# A nanobody against a tail fiber assembly protein

The target, a tail fiber assembly protein from Enterobacteriaceae: MQRVKPTHLLVISIMFRPERVLHILRLGGEDILMRFSITNQALYASDLEFGTSLPSDVVEITKDEADLLYLAVNSGCYVYAVDGVLTASIARPDKYHSWDSEKNCWVMTDEAAAQKSQDAVALAGQQKTTLRLVADAEIEWRQDAVGAGIATEEETVALAEWKKYRVLLMRVDTAAPDWPTPPATQAS

The starting nanobody: QVQLQESGGGLVQPGGSLRLSCAASGLTISYSTLSWYRQAPGKERELVATTSASGDSTQYADSVKGRFTISRDNAKNTVSLQMNSLKPEDTAVYYCNLERIFLNVKLDYWGQGTQVTVSS

Predicted starting complex, target first:
């Protein structure tokens, strides 16, 4: 029966890269030697076998270095070498920026900028749909109250305001949204 | 654990040559400044030679220029000092030093030293 090895997991950090694992901090306090890959922007525990998944550019580092690199990568920075010294960029501004290794900076390509615009339109469309459903619900029960002859003055006034809001909402241009203020926020 | 282990020291006659080697373990010497220092009896430790982290530059003490050559082999995780035309004044304990900066944190490691004695 082989002895149980210390518990550890692959640490791959930043929100756009590997899964999050806390093995460099070590539950239980054991120190582990670490390796870092600039190509993959990732830490690899030295006592794990990664086979062909281990990049050829790994360098062994101390625990203190690993802690610093983990924080930088997990914060969205890109780690690169300048004159043989490892340094970190500013945090990735958003998911539409990619690293330019020749200029050592974040860039947004024309394709990424177009995608950003398309995503914004899609998100505005989703918001418009969500707000429309709320307005439909607020109108429906108040319309029922009016139709049944039991609406209060407040309900009748609010019905008119929700109908006006829904009309303005349907006119919102998802490419340049100017959202109307809903009546419930104003009545409170 | 980081360890630097020097080898290649010994006794040599004036005009002779020695090659010192320093093997690192516990870290890869990439991205590190590697240096040789020496300390003669009764003297302070002095820089002999250094090779930059990038590998693009070397510096030598005036007293060894033209006689000593520092070289690094990142693949073997070693740094070497070729010492030619040795003089009695070169007699000292020679130390390997590794220094590096990761994200503004400076790390510094030393070997145990190897004795070089130049005597007829």
């Amino acid at each position: 029966m082989q002895r149980v090895k210390p518990t550890h997991l692959l640490v791959i950090s930043i929100m756009f890269r590997p899964e999050r694992v806390l093995h460099i901090l070590r539950l239980g306090g054991e120190d582990i030697l670490m390796r870092f890959s600039i190509t993959n922007q990732a830490l690899y525990a030295s006592d794990l076998e990664f086979g062909t998944s281990l990049p050829s550019d790994v360098v062994e580092i101390t625990k203190d270095e690993a802690d610093l690199l983990y924080l930088a990568v997990n914060s969205g920075c890109y780690v690169y070498a300048v004159d043989g010294v490892l340094t970190a960029s500013i945090a990735r501004p958003d998911k539409y920026h990619s690293w330019d290794s020749e200029k050592n900076c974040w860039v947004m390509t024309d394709e990424a900028a177009a995608q950003k615009s398309q995503d914004a339109v899609a998100l505005a469309g989703q918001q418009k749909t969500t707000l429309r459903l709320v307005a439909d619900a607020e109108i429906e029960w108040r319309q029922d109250a009016v139709g049944a002859g039991i609406a209060t003055e407040e309900e009748t006034v609010a019905l008119a305001e929700w109908k006006k809001y829904r009309v303005l909402l349907m006119r919102v241009d998802t490419a340049a949204p100017d959202w109307p203020t809903p009546p419930a926020t104003q009545a409170s | 654990q980081v360890q630097l282990q020097e080898s290649g020291g010994g006794l040599v006659q004036p005009g002779g040559s020695l090659r010192l080697s320093c093997a690192a373990s516990g870290l890869t010497i990439s991205y590190s400044t590697l240096s040789w220092y020496r300390q003669a009896p009764g003297k302070e430790r002095e820089l002999v030679a250094t090779t930059s982290a990038s590998g693009d530059s070397t510096q030598y003490a005036d007293s060894v220029k033209g006689r000593f050559t520092i070289s690094r082999d990142n693949a073997k995780n070693t740094v070497s000092l070729q010492m030619n035309s040795l003089k009695p004044e070169d007699t000292a304990v020679y130390y390997c030093n590794l220094e590096r900066i990761f994200l503004n944190v400076k790390l510094d490691y030393w070997g145990q030293g190897t004795q070089v004695t130049v005597s007829s």

The site spans a helical face of the target (Asp64, Glu65, Leu68, Leu69, Ala72), strand residues (Val79, Ala81, Val85 to Ala88) and adjoining loops (Ile38, Val59 to Thr62, Asp83, Gly84). It is largely hydrophobic, with an acidic rim. The nanobody, numbered sequentially, meets it with its three binding loops, CDR1, CDR2 and CDR3.

All structures and changes in binding described here are predictions, not measurements. Each step mutates the best design so far, called the parent.

## Step 1

The binder takes Tyr31Met, Ile101Val and Leu107Ile. Tyr31, in CDR1, lies against the target's Ile38, Val59, Ala81, Gly84 and Leu86; in CDR3, Ile101 touches Val85 and Leu107 touches Glu65. The variant is predicted to engage the target far less strongly than the parent, and is discarded. No reliable pose emerges. All three replacements are hydrophobic, which suggests that shape matters too.

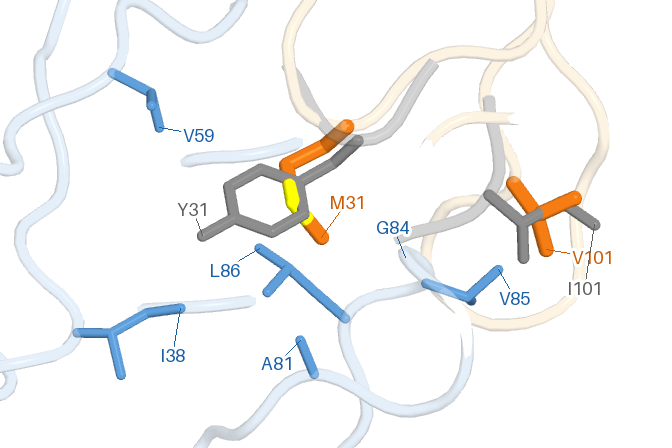
Tyr31Met and Ile101Val on the parent's pose near Ile38, Val59, Val85 and Leu86, with old side chains gray, new ones orange and target residues blue. Dashes in these pictures mark polar contacts in a single prediction; the text goes by what most predictions agree on, which may be fewer bonds.

## Step 2

The mutations are Thr28Gly, Phe102Tyr and Val105Trp. In CDR1, Thr28 rests on the target's Val59 and hydrogen-bonds to the Glu60 backbone. In CDR3, Phe102 sits among Ile61, Glu65, Leu69 and Leu86, and Val105 meets Leu68. Predicted recognition is much poorer, so the parent stays. The pose is uncertain, but a buried hydroxyl, a bulky indole or a looser CDR1 could each be costly.

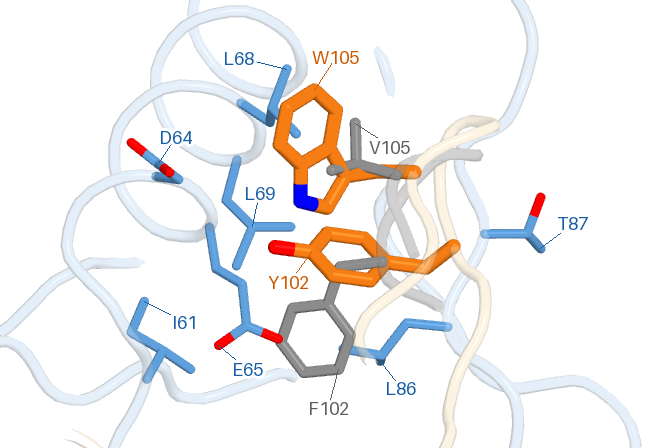
Phe102Tyr and Val105Trp beside the target's Ile61, Leu68, Leu69 and Leu86.

## Step 3

Gly26Asp, Leu27Lys and Thr28Arg rewrite part of CDR1. Gly26 and Leu27 only graze the target around Glu60, where Thr28 makes its hydrogen bonds. The computed interface is about equal to the parent's, and the parent is retained.

In a shifted pose, the binder's Arg28 forms a salt bridge with Glu65, Tyr109 hydrogen-bonds to Asp64, and Phe102 and Leu107 reach Leu68. Tyr31, however, leaves Val59 and Leu86. Gains on the helix appear to offset losses elsewhere.

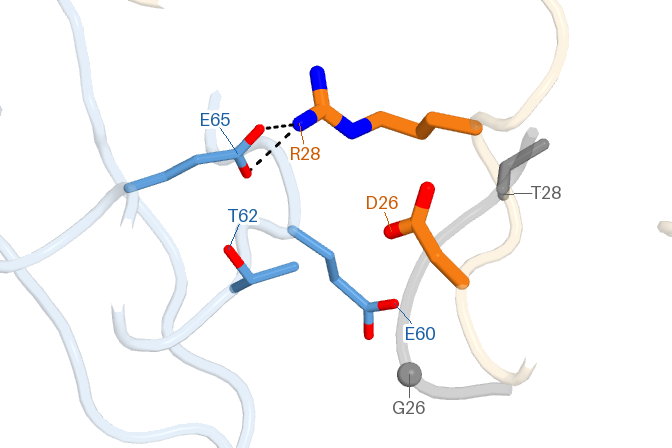
Thr28Arg and Gly26Asp near Glu60, Thr62 and Glu65, with the parent laid onto the new pose.

## Step 4

Ile101Glu, Phe102Asp and Leu107Phe alter CDR3 residues that touch the target's Val85, the hollow by Leu69 and Leu86, and Glu65, respectively. The interface is predicted to bind far worse, and the mutations are dropped. There is no dependable pose. Carboxylates are costly to bury, and these would probably also be repelled by the acidic rim.

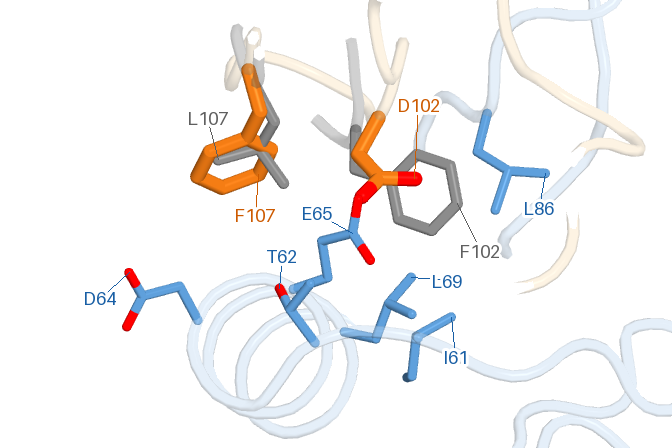
Phe102Asp and Leu107Phe on the parent's pose near Ile61, Glu65, Leu69 and Leu86.

## Step 5

Ser54Asp and Ser57Thr in CDR2 accompany Arg100Lys in CDR3. Ser54 touches the target's Asp83, Ser57 has no lasting contact, and Arg100 pairs with Glu65. Expected binding is worse than that of the parent, which stands.

Lys100 keeps the salt bridge, but the binder shifts: Asp54 sits clear of the target, and Thr28 loses its hold on Val59 and Glu60. New CDR3 packing on Asp64 and Leu68 apparently does not compensate.

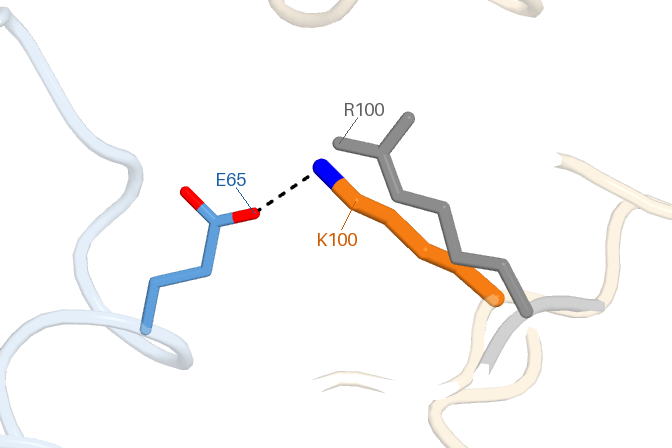
Arg100Lys beside Glu65, with the parent laid onto the new pose.

## Step 6

This step combines Tyr31Asn, Leu103Ala and Tyr109Gly. Tyr31 covers the target's patch around Ile38, while Tyr109 brushes Thr62. Leu103, in CDR3, nestles against Leu68, Leu69, Thr87 and Ala88, its backbone hydrogen-bonded to Leu86. Modelled engagement is far weaker, and the variant is set aside. It has no trustworthy pose, plausibly because the smaller side chains leave hydrophobic surface uncovered.

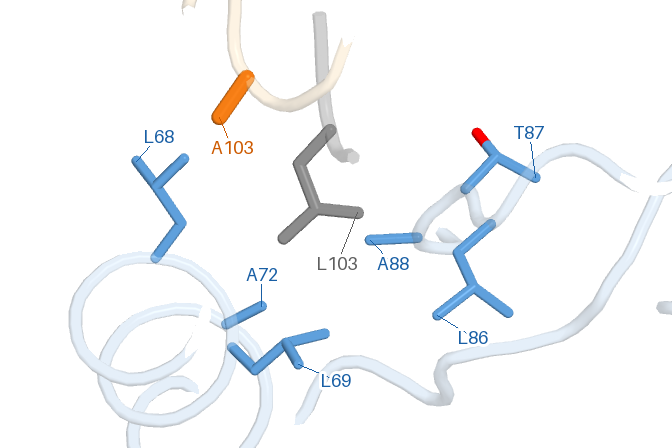
Leu103Ala on the parent's pose among Leu68, Leu69, Thr87 and Ala88.

## Step 7

Ser54Asp and Asp56Ser in CDR2 join Leu107Tyr in CDR3. Ser54 touches the target's Asp83, Asp56 has no stable partner, and Leu107 rests on Glu65. Predicted recognition is better, and this variant becomes the parent.

Tyr107 spreads across Asp64, Glu65 and Leu68. A broad ring with a polar tip suits such a mixed surface and is a likely contributor, although its effect is not isolated. Asp54 lies against Asp83 despite their like charges, and Ser56 stays out of contact.

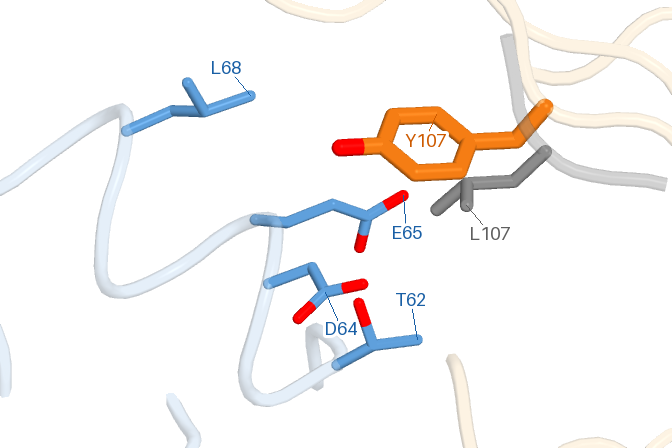
Leu107Tyr beside the target's Asp64, Glu65 and Leu68.

## Step 8

Tyr31Asn, Phe102Asn and Tyr107Arg replace the rings that cover the target's Ile38 patch, the hollow by Leu69, and the helix around Glu65. The computed interface is far worse, so the parent is unchanged. No pose is well defined. Arginine might complement the acidic helix, but two small amides are probably poor substitutes for aromatic packing.

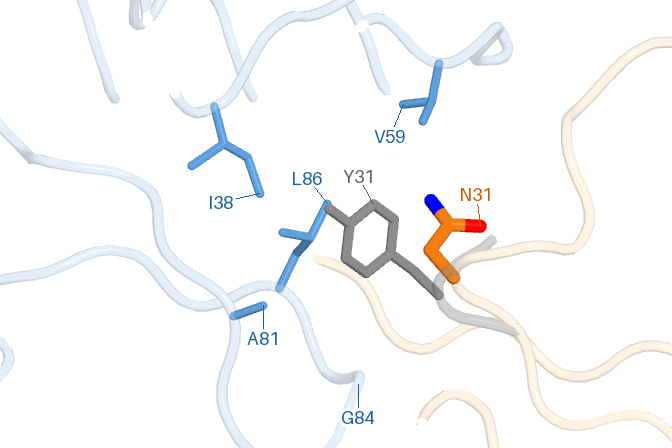
Tyr31Asn on the parent's pose near Ile38, Val59, Ala81 and Leu86.

## Step 9

The binder receives Leu27Asn, Tyr31Met and Ile101Trp. Leu27 touches the target's Thr62, Tyr31 spans Ile38 to Leu86, and Ile101 lies on Val85 with a backbone hydrogen bond to Leu86. The variant is predicted to bind much worse and is not kept.

Asn27 gains a hydrogen bond to Glu65. But Met31 misses Ile38 and Ala81, Trp101 only skims the strand, and Thr28 releases Val59 and Glu60. The lost packing and backbone pairing seem to outweigh the gains.

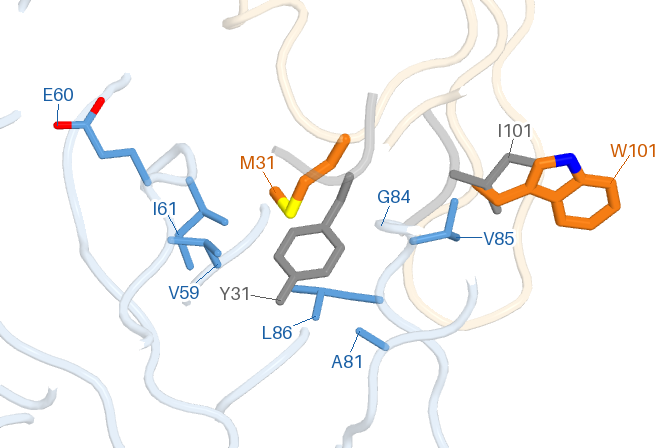
Tyr31Met and Ile101Trp near Val59, Gly84, Val85 and Leu86.

## Step 10

Asp54Leu, Phe102Leu and Tyr107Leu replace the binder's contacts with Asp83, the hollow by Ile61, and the helical face. Expected binding falls far below that of the parent, which is retained.

Leu54 lies on Asp83 and Gly84 without charge repulsion. Leu102 reaches Leu68 but loses Ile61, Leu107 holds only Glu65, and Tyr31 slips off Ile38. Leucine probably lacks the reach of the rings it replaces.

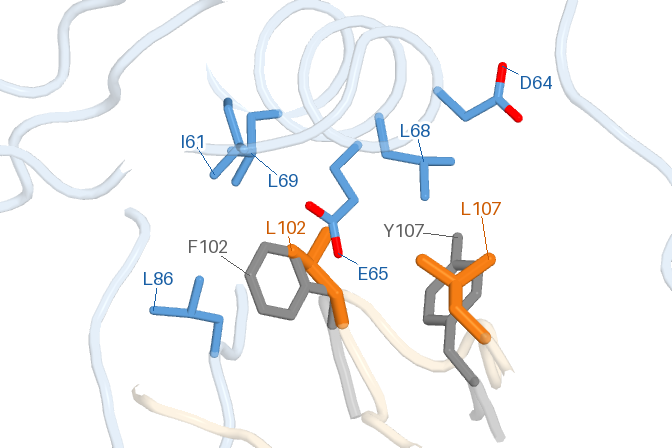
Phe102Leu and Tyr107Leu near Ile61, Glu65, Leu68 and Leu69.

## Step 11

Gly26Ala, Ala53Leu and Arg100Gly alter one residue in each loop. Gly26 grazes the target near Glu60, Ala53 lies against Gly84, and Arg100 pairs with Glu65. The variant is predicted to engage far less strongly and is discarded. Its pose is unresolved. Glycine cannot form the salt bridge, and leucine may crowd the target's loop.

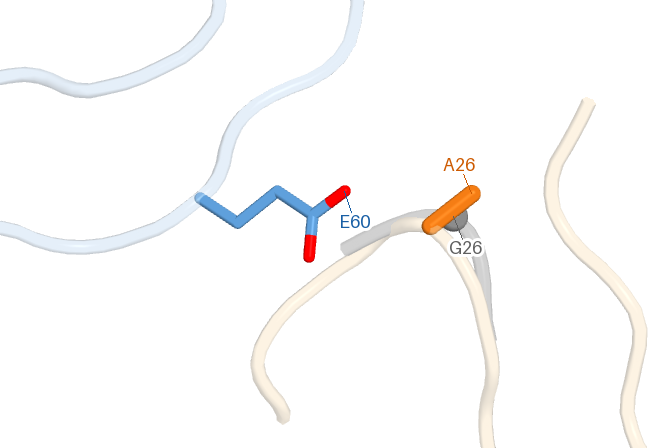
Gly26Ala on the parent's pose beside Glu60.

## Step 12

Ser30Arg in CDR1 comes with Asn104Gly and Lys106Pro in CDR3. Ser30 just brushes the target's Val59, and the other two make no persistent contact. Modelled recognition is better, and all three mutations pass into the new parent.

The contacts do not explain this. Arg30 only grazes Val59 and Gly84, Gly104 and Pro106 stay clear, and CDR1 loses some contact with Val59 and Glu60. Glycine and proline may favor the bound shape of CDR3, or arginine may suit the acidic surroundings.

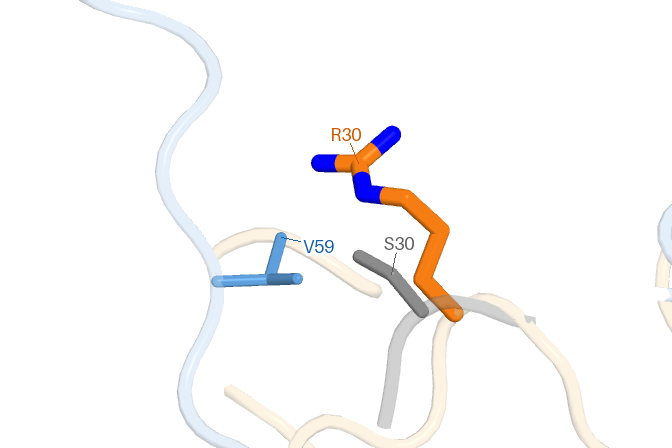
Ser30Arg beside the target's Val59.

## Step 13

The mutations are Thr28Arg, Leu103Phe and Tyr107Phe. Thr28 adjoins the target's Val59 and Glu60, Leu103 fills the space between Leu68, Leu69, Val79 and Leu86 to Ala88, and Tyr107 covers the helix. The computed interface is far worse, and the parent stays.

No pose can be relied on. Arg28 was tolerated in step 3, albeit in different company, so crowding by Phe103 or loss of the Tyr107 hydroxyl seems more likely.

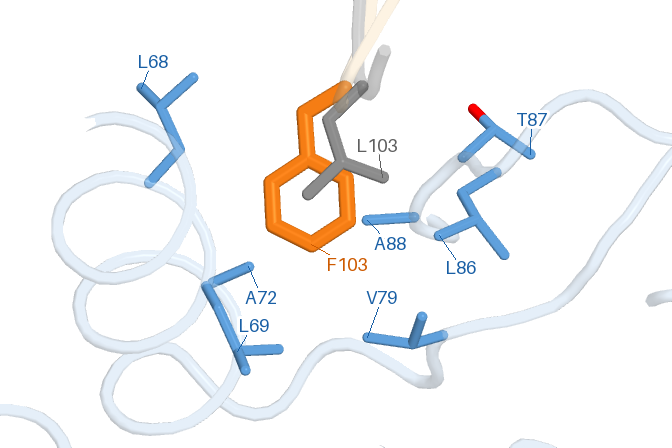
Leu103Phe among Leu68, Leu69, Ala72, Val79 and Leu86.

## Step 14

Asp54Trp, Phe102His and Tyr107Asn change the residues facing the target's Asp83, the hollow by Leu69, and the helix. The interface is expected to bind far worse, and none is kept. The model finds no convincing pose. Histidine may be too polar for the hollow, asparagine too short to span the helix, or tryptophan too bulky beside Asp83.

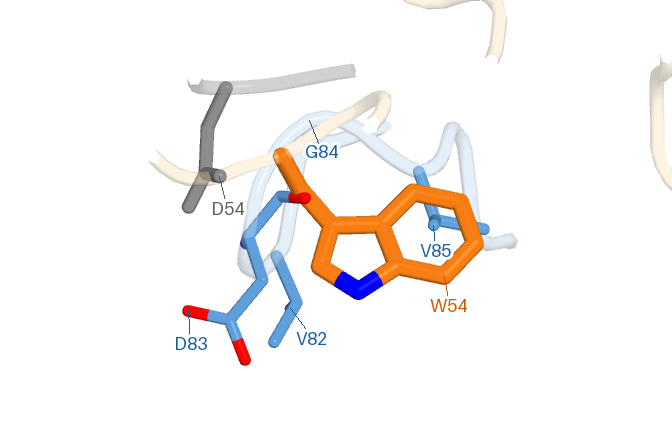
Asp54Trp on the parent's pose near Asp83, Gly84 and Val85.

## Step 15

Arg30Ser and Asp54Ser restore starting residues, alongside Tyr31Asn. Arg30 skims the target's Val59 and Gly84, Asp54 touches Asp83, and Tyr31 lies on Ile38 and Leu86. Predicted binding is much worse than that of the parent, which remains. The pose is undetermined. Because both serines were compatible with the starting pose, suspicion falls mainly on Asn31.

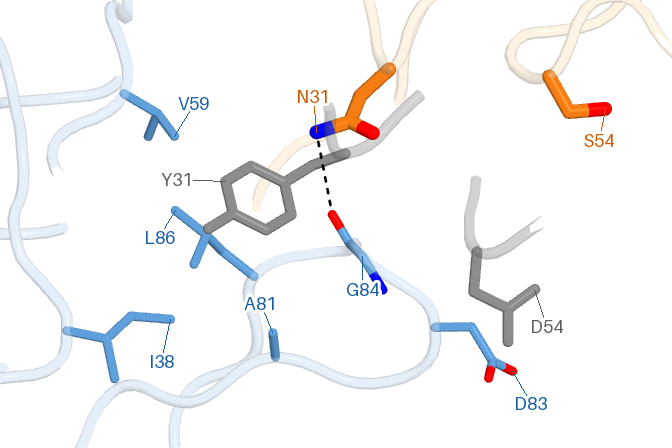
Tyr31Asn and Asp54Ser near Ile38, Asp83, Gly84 and Leu86.

## Step 16

Leu27Tyr, Thr28Asn and Phe102Lys affect the binder's contacts with Thr62, with Val59 and Glu60, and with the hollow between Ile61, Leu69 and Leu86. Modelled engagement is far weaker, so the variant is dropped. It yields no credible pose. Even with Glu65 nearby, placing lysine's charge among these hydrophobic residues is probably expensive.

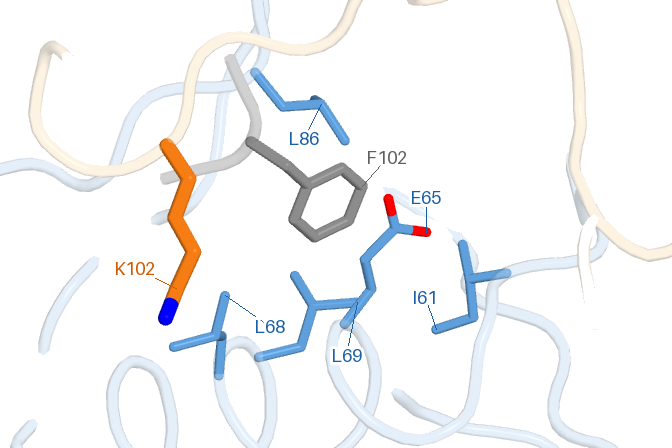
Phe102Lys on the parent's pose near Ile61, Glu65, Leu69 and Leu86.

## Step 17

This step makes Tyr31Lys, Ile101Pro and Tyr107Leu. Tyr31 rests on the target's Ile38 and Leu86, Ile101 grazes Val85 and Leu86, and Tyr107 spans Asp64, Glu65 and Leu68. Predicted recognition is far poorer, and the parent is kept.

The binder shifts. Leu107 still reaches the same helix residues, but Lys31 and Pro101 make no lasting contact, Thr28 leaves Val59 and Glu60, and Ala53 leaves Gly84. Contact with the helix alone appears insufficient.

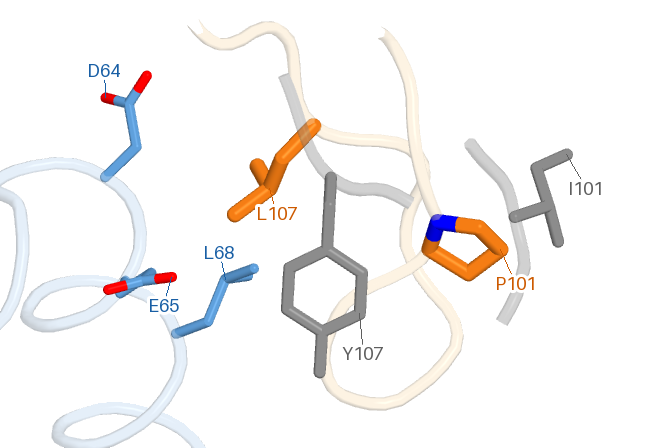
Tyr107Leu and Ile101Pro with Asp64, Glu65 and Leu68, the parent laid onto the new pose.

## Step 18

Asp54Ser, Gly104Asn and Tyr107Leu each restore a starting residue. Asp54 touches the target's Asp83, Gly104 has no regular partner, and Tyr107 covers the helix. The computed interface is far worse, and the parent stands. With no settled pose, the cause is uncertain, but the result fits a role for the Tyr107 ring or for the loop shape that Gly104 allows.

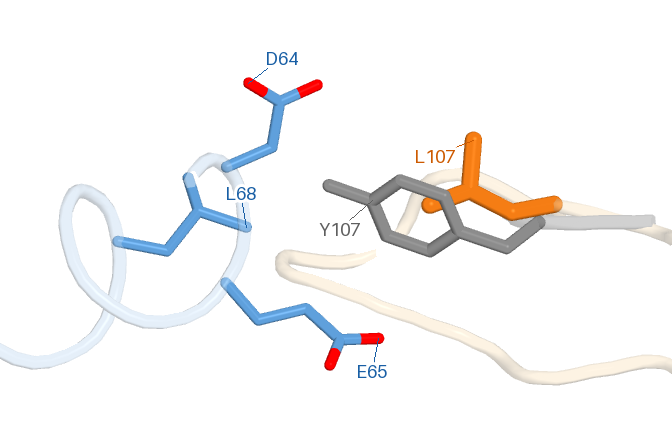
Tyr107Leu on the parent's pose beside Asp64, Glu65 and Leu68.

## The resulting design

The best design comes from step 12: QVQLQESGGGLVQPGGSLRLSCAASGLTIRYSTLSWYRQAPGKERELVATTSADGSSTQYADSVKGRFTISRDNAKNTVSLQMNSLKPEDTAVYYCNLERIFLGVPYDYWGQGTQVTVSS

It carries Ser30Arg, Ser54Asp, Asp56Ser, Asn104Gly, Lys106Pro and Leu107Tyr. It is predicted to bind far better than the starting nanobody, with moderate confidence in the modelled interface.

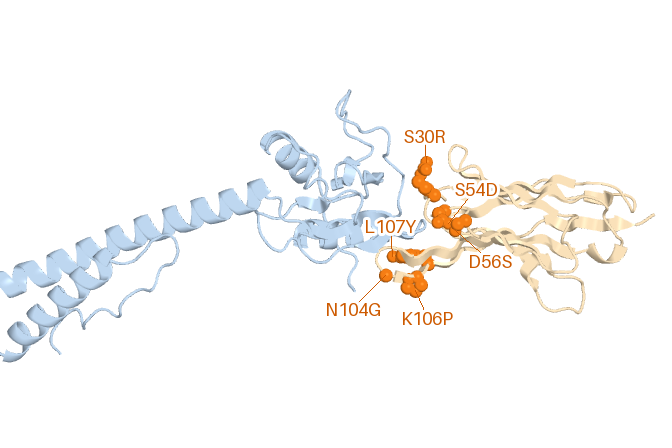
The final complex, with the target pale blue, the binder pale orange and side chains that differ from the start as orange spheres.

## What this target wants

Because mutations came in groups, preferences at single positions are inferences. The predictions favor a hydrophobic core in CDR3: Phe102 against the target's Ile61, Leu69 and Leu86, Leu103 between helix and strand with its backbone bonded to Leu86, and Val105 on Leu68. They also favor tyrosine at binder position 31, over Ile38 and Leu86, and at 107, across Asp64, Glu65 and Leu68.

Around this core, the favored design pairs Arg100 with the target's Glu65, keeps the small Ala53 against Gly84, and bonds the Thr28 backbone to Glu60. Arg30, Gly104 and Pro106 are favored as a set, despite making little contact. Asp54 is tolerated beside Asp83, with no clear benefit of its own.

The predictions argue against polar or charged residues at binder positions 31 and 102, against resizing Leu103, and against trading the aromatic rings for aliphatic side chains. They also disfavor shifts that pull CDR1 off the target, even when these gain contacts on the helix.